Interviewer: The target is the bacterial hydrogenase assembly protein HypC: MCLAVPMKVIEINGSLGMGEVGGVKREINLMLLSDIKIGEYVIVHAGSAIQKLDEAEAEKTLSLLREMVEKTNYFPSELLCMNYQ

The starting nanobody, numbered sequentially, is: EVQLVESGGGLVQPGGSLRLSCAASGVTFSNSVMGWFRQAPGKGREFVATHFLGILLTRTNYADSVKGRFTISRDNAGNSVYLQMNSLRAEDTAVYYCLFLTPSPEDPWNSIQYWGQGTQVTVSS

Computed backbone of the complex, before any changes:
Amino acid sequence: MCLAVPMKVIEINGSLGMGEVGGVKREINLMLLSDIKIGEYVIVHAGSAIQKLDEAEAEKTLSLLREMVEKTNYFPSELLCMNYQ
Amino acid sequence: EVQLVESGGGLVQPGGSLRLSCAASGVTFSNSVMGWFRQAPGKGREFVATHFLGILLTRTNYADSVKGRFTISRDNAGNSVYLQMNSLRAEDTAVYYCLFLTPSPEDPWNSIQYWGQGTQVTVSS
């Protein structure tokens, strides 16, 4: 089951873009956002960016995700997008 | 199978209010996005509002053109989403489409998108 995950937007091509988190790069759909720019942070669910985050919110959310990984023994790739169950 | 049933469209005067509803069936209500797009005559489909019901967080998002006038909400017991539209303007005239977006079972990074048939909103004196 994939969690919504903060990513940095590193490329934009129309309604599609590329997001990055922890060295992992993935194509993301930007159709649910307006006025997004390279370098900004978004929260991503099911490959779609659903909301823009400021840098402080992105860091806070990543910190919570790291804490959850440590406590649950899930690997980051499992939490980001392994399966929908 | 996911089915979306929209209602609440109609004719209203400028400054008036309408409440749109969209009921989704055949789904779980967690870990999904529901929302609204609209399409005015001769224009492309435009993002209006979304409600994300996630495992760790819940989020709403609005297009700048509707912030402060429209409110999206979601029913805990079912997969229904509502759009309260206040202070309506002529430029809000459009067909409003319900969206349900959920992770694909085959690759959860890809989404499956379901769209309603649309409900007409007309703002005219």

Designer: All structures and binding effects here are computational predictions, not experimental measurements.

Interviewer: Would F52P, T102N and Q113N together be a gain or a loss for binding?

Designer: Neither is predicted, so the parent sequence stays. Proline gives up the ring's packing against target A4, H45 and I50, and the shorter N113 only grazes target M31. New packing by binder N31, V33 and I55 may compensate.

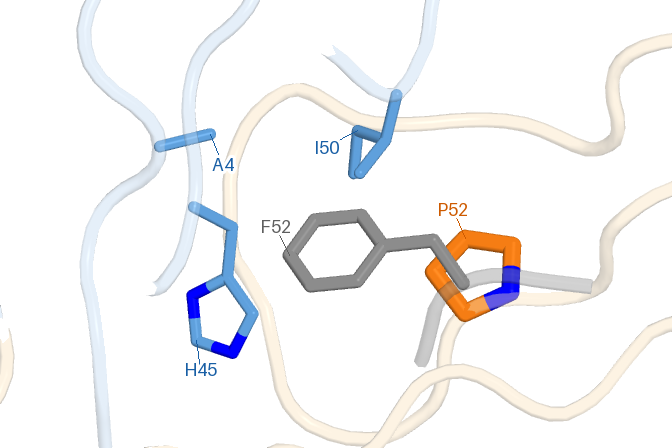
F52P beside target A4, H45 and I50, with the old side chain gray, the new one orange and target residues blue. Dashes in these pictures mark polar contacts in a single prediction; the discussion ignores those that don't recur across predictions.

Interviewer: What does F52W do to complex formation?

Designer: It is predicted to be disfavored. Tryptophan may be too bulky for the space by target A4, H45 and I50, but this candidate has no reliable bound model to confirm that.

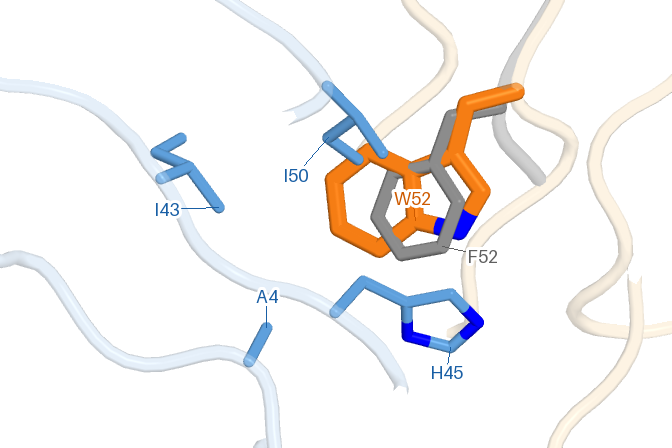
F52W with target A4, I43, H45 and I50.

Interviewer: Do L101I, W109Y and S111I strengthen or weaken the complex?

Designer: They are predicted to weaken it greatly, leaving its arrangement uncertain. Binder L101 and S111 make only glancing contact, whereas W109 lies against target V5, M7, R26, V44 and G47 and hydrogen-bonds to the E27 backbone. Losing tryptophan is the likeliest cause, though it isn't isolated.

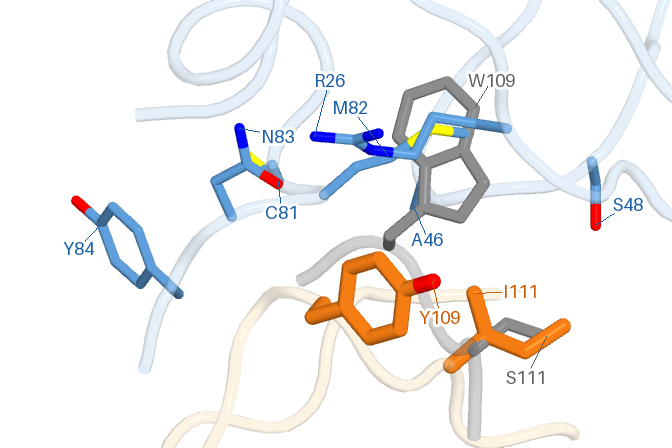
W109Y and S111I near target R26, A46, S48 and C81.

Interviewer: Does the L101K candidate lose affinity?

Designer: No, it gains predicted affinity and becomes the parent sequence. In CDR3, leucine merely brushes target A46 and S48, while lysine hydrogen-bonds to S48. Binder S111 also gains a bond to the target's A46 backbone. These polar links plausibly explain the gain.

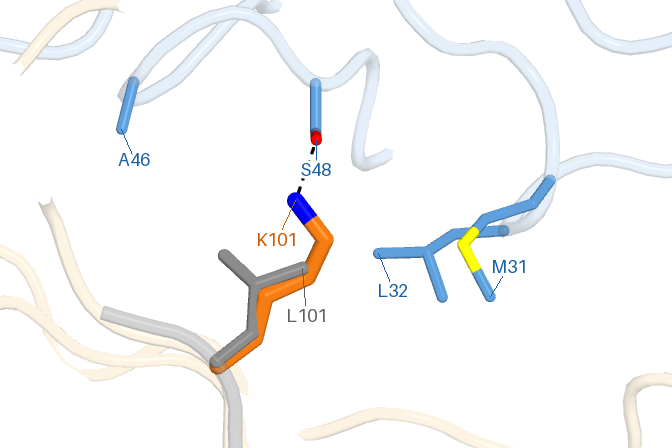
L101K with target M31, L32, A46 and S48.

Interviewer: Are F52L, L56D and R59L a gain or a loss?

Designer: A predicted loss. Binder L52 no longer reaches target A4, and L59 cannot make arginine's hydrogen bond to target Q51 or salt bridge to E57. Binder D56 bonds to the target's A4 backbone but leaves M68. The lost contacts may outweigh the new ones.

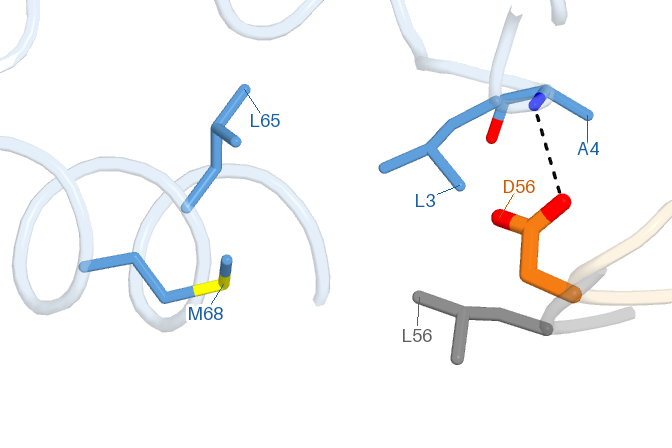
L56D with target L3, A4, L65 and M68.

Interviewer: How does P108R affect complex formation?

Designer: It is predicted to leave it about the same. Arginine keeps proline's contact with target C81 and also reaches C2, without evident benefit, so proline stays.

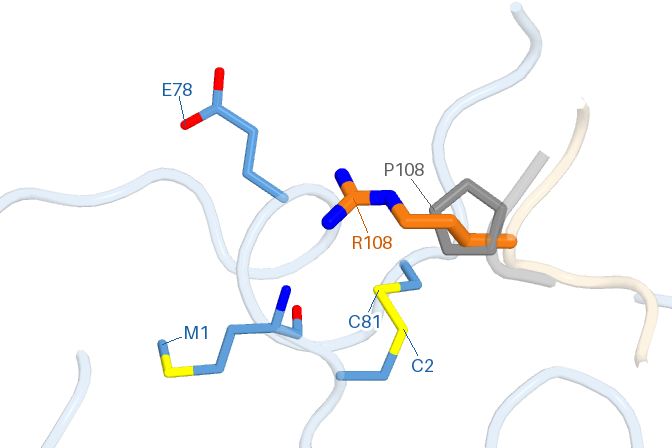
P108R with target M1, C2, E78 and C81.

Interviewer: Does F52Y strengthen or weaken the complex?

Designer: Neither, as modelled, so it isn't kept. Both rings rest against target A4, H45 and I50, and the added hydroxyl finds no steady partner on the target.

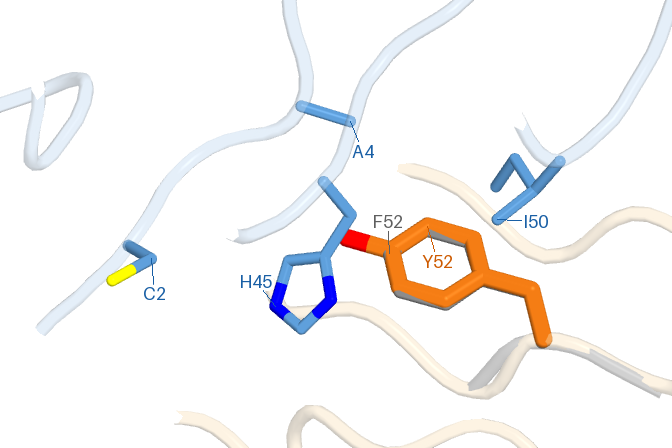
F52Y with target C2, A4, H45 and I50.

Interviewer: Does the candidate with R59Q, W109Y and Q113F lose affinity?

Designer: Yes, predicted affinity falls sharply, and no dependable complex emerges. Glutamine lacks the charge to pair with target E57, and tyrosine may underfill the tryptophan's site. Another large loss involving W109Y casts suspicion on it, without proof.

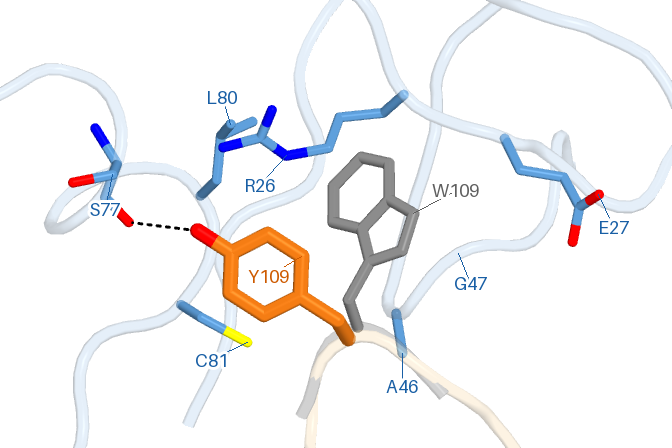
W109Y near target R26, E27, G47 and C81.

Interviewer: Would S30R, L53S and I55L help or hurt binding?

Designer: They are predicted to hurt. Binder positions 30 and 53 have no lasting target contact before or after, and L55 keeps target L3 while adding M1. The contacts don't explain this loss.

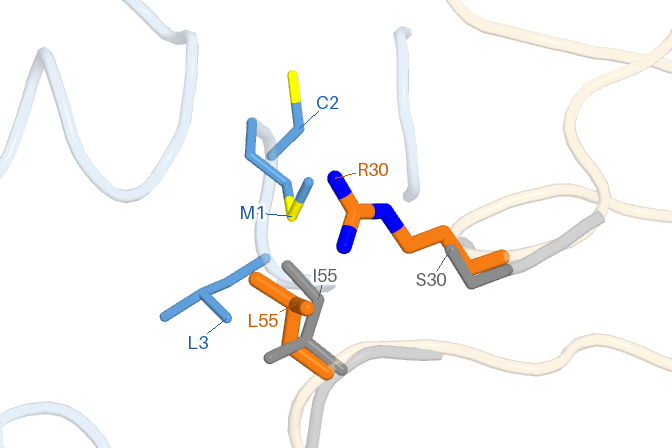
I55L and S30R with target M1, C2 and L3.

Interviewer: What do you expect from T50V, K101M and P108R?

Designer: Complex formation is predicted to be favored, and all three enter the parent sequence. Valine replaces threonine's hydroxyl with a methyl, which may better suit its greasy neighbor, target L32. Methionine surrenders the hydrogen bond to target S48 and only skims L32 and S48, so that bond appears dispensable here. Arginine again adds target C2. Since P108R alone changes little, the other mutations or the combination probably matter.

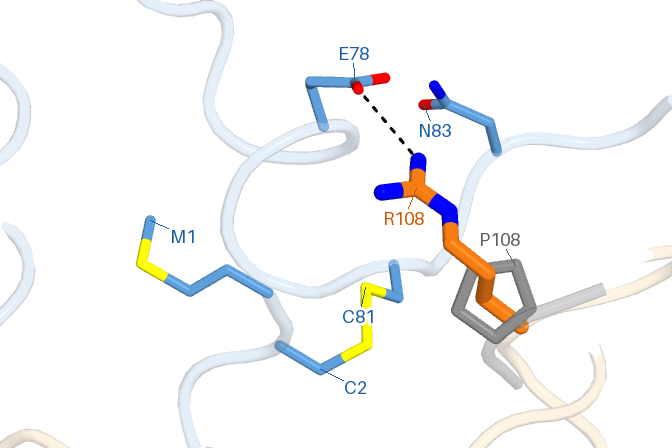
P108R with target M1, C2, E78, C81 and N83.

Interviewer: Does L53S alone strengthen or weaken the complex?

Designer: It does neither in the prediction, and leucine stays. Neither side chain engages the target steadily.

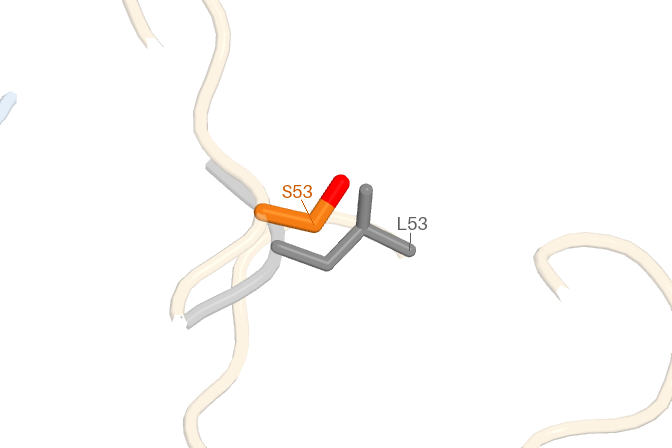
L53S, with no target residue close enough to draw.

Interviewer: Do N31Q, I55T and N110G cost affinity?

Designer: Yes, predicted affinity is lost. The longer Q31 keeps the bond to the target's C2 backbone but loses both packing and a hydrogen bond with H45. Binder T55 still meets target M1 and L3, though it is less hydrophobic, and G110 may loosen the loop. Any of these could contribute.

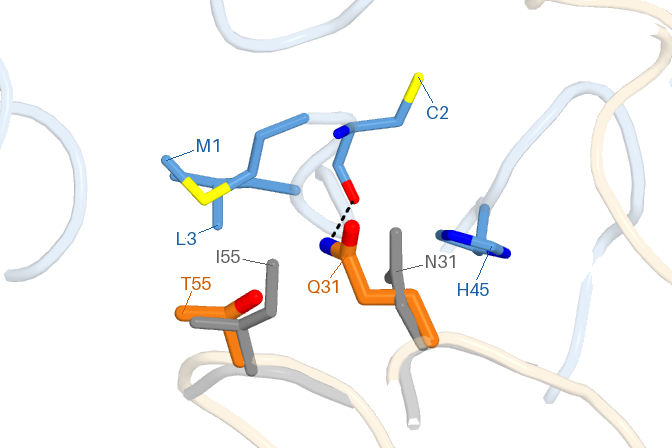
N31Q and I55T with target M1, C2, L3 and H45.

Interviewer: Would S104N be a gain or a loss?

Designer: Neither, by the computation, so the parent sequence stands. This CDR3 position makes no persistent target contact with either small polar side chain.

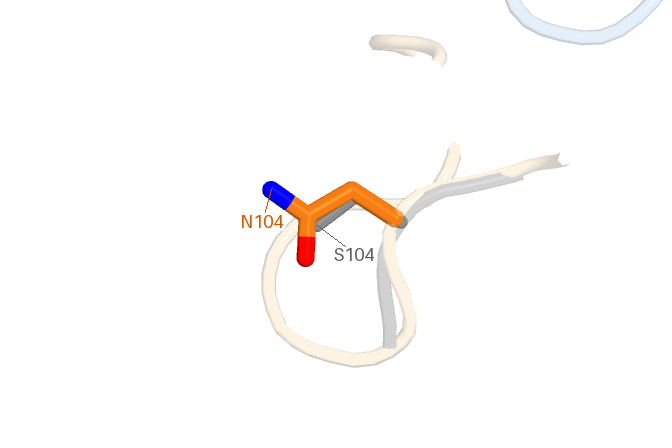
S104N, with no target residue near enough to show.

Interviewer: Predict the effect of L56F, L99V and P103D on complex formation.

Designer: It is predicted to be strongly disfavored, with no trustworthy placement of the binder. Binder P103 sits against target C2, H45 and A46, where aspartate could bury a charge and relax the loop. But L56F also adds bulk beside target L3 and M68, and L99V trims a side chain near target M31 and L32, so the cause is unresolved.

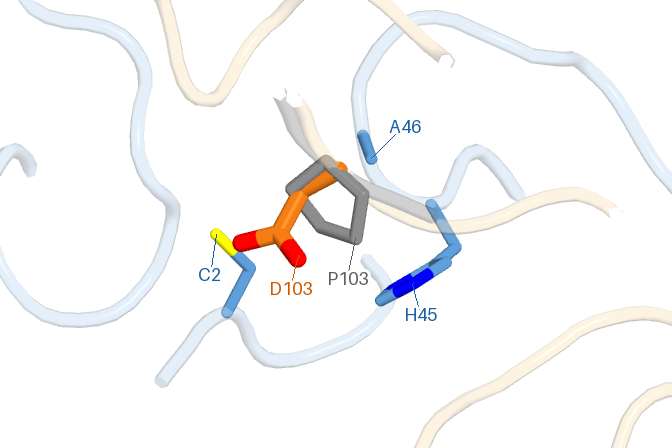
P103D with target C2, H45 and A46.

Interviewer: Does L56V make the complex stronger or weaker?

Designer: Its modelled strength hardly changes, and leucine stays. The shorter valine keeps target M68 but loses L3, suggesting that this contact is expendable.

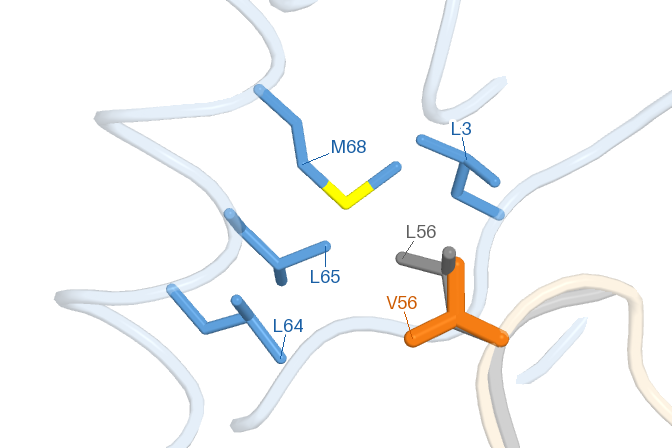
L56V with target L3, L64, L65 and M68.

Interviewer: Does the candidate with F52Y, L57N and S104N lose affinity?

Designer: No, it gains predicted affinity, and all three are kept. Tyrosine preserves packing against target A4, H45 and I50, positions 57 and 104 still lack stable target contacts, and binder R59 newly meets target I43. F52Y and S104N each look neutral alone, which hints at L57N or the combination, but the contacts offer no clear explanation.

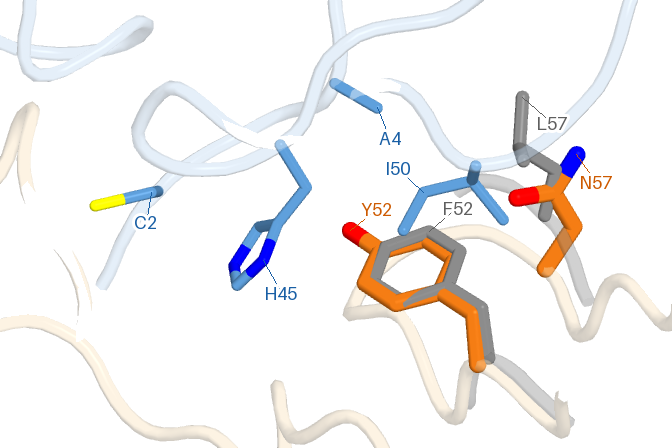
F52Y and L57N with target C2, A4, H45 and I50.

Interviewer: Which design is best overall?

Designer: That candidate, predicted to bind far better than the start. It carries T50V, F52Y, L57N, L101M, S104N and P108R: EVQLVESGGGLVQPGGSLRLSCAASGVTFSNSVMGWFRQAPGKGREFVAVHYLGILNTRTNYADSVKGRFTISRDNAGNSVYLQMNSLRAEDTAVYYCLFMTPNPEDRWNSIQYWGQGTQVTVSS

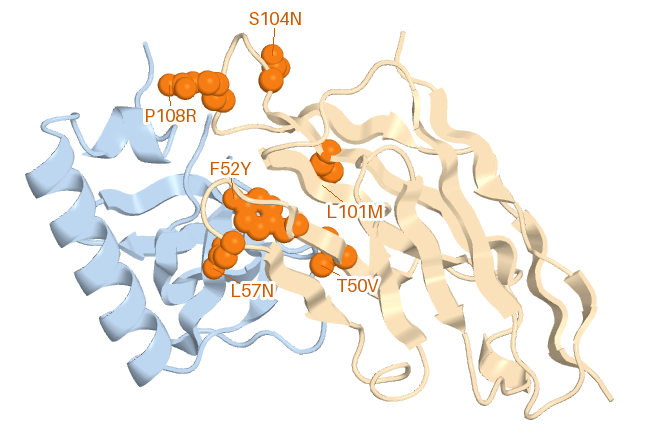
The whole final complex, with the target pale blue, the binder pale orange and side chains that differ from the start as orange spheres.

Interviewer: What does this target want from a binder?

Designer: The predictions favor hydrophobic packing supported by well-placed polar bonds. They favor tryptophan at binder 109 against target M7, R26 and V44. Around target H45, they favor asparagine at 31, proline at 103 and phenylalanine or tyrosine at 52. Binder R59 supplies a hydrogen bond and a positive charge for target Q51 and E57. Nonpolar binder F37, F47, V50 and W115 cover target M31 and L32, while aliphatic side chains at 55 and 56 meet target M1, L3 and M68.

They argue against tryptophan at 52. Less certainly, because these mutations only appear alongside others, they also argue against shrinking W109, putting a negative charge at 103, lengthening N31 or removing the charge of R59.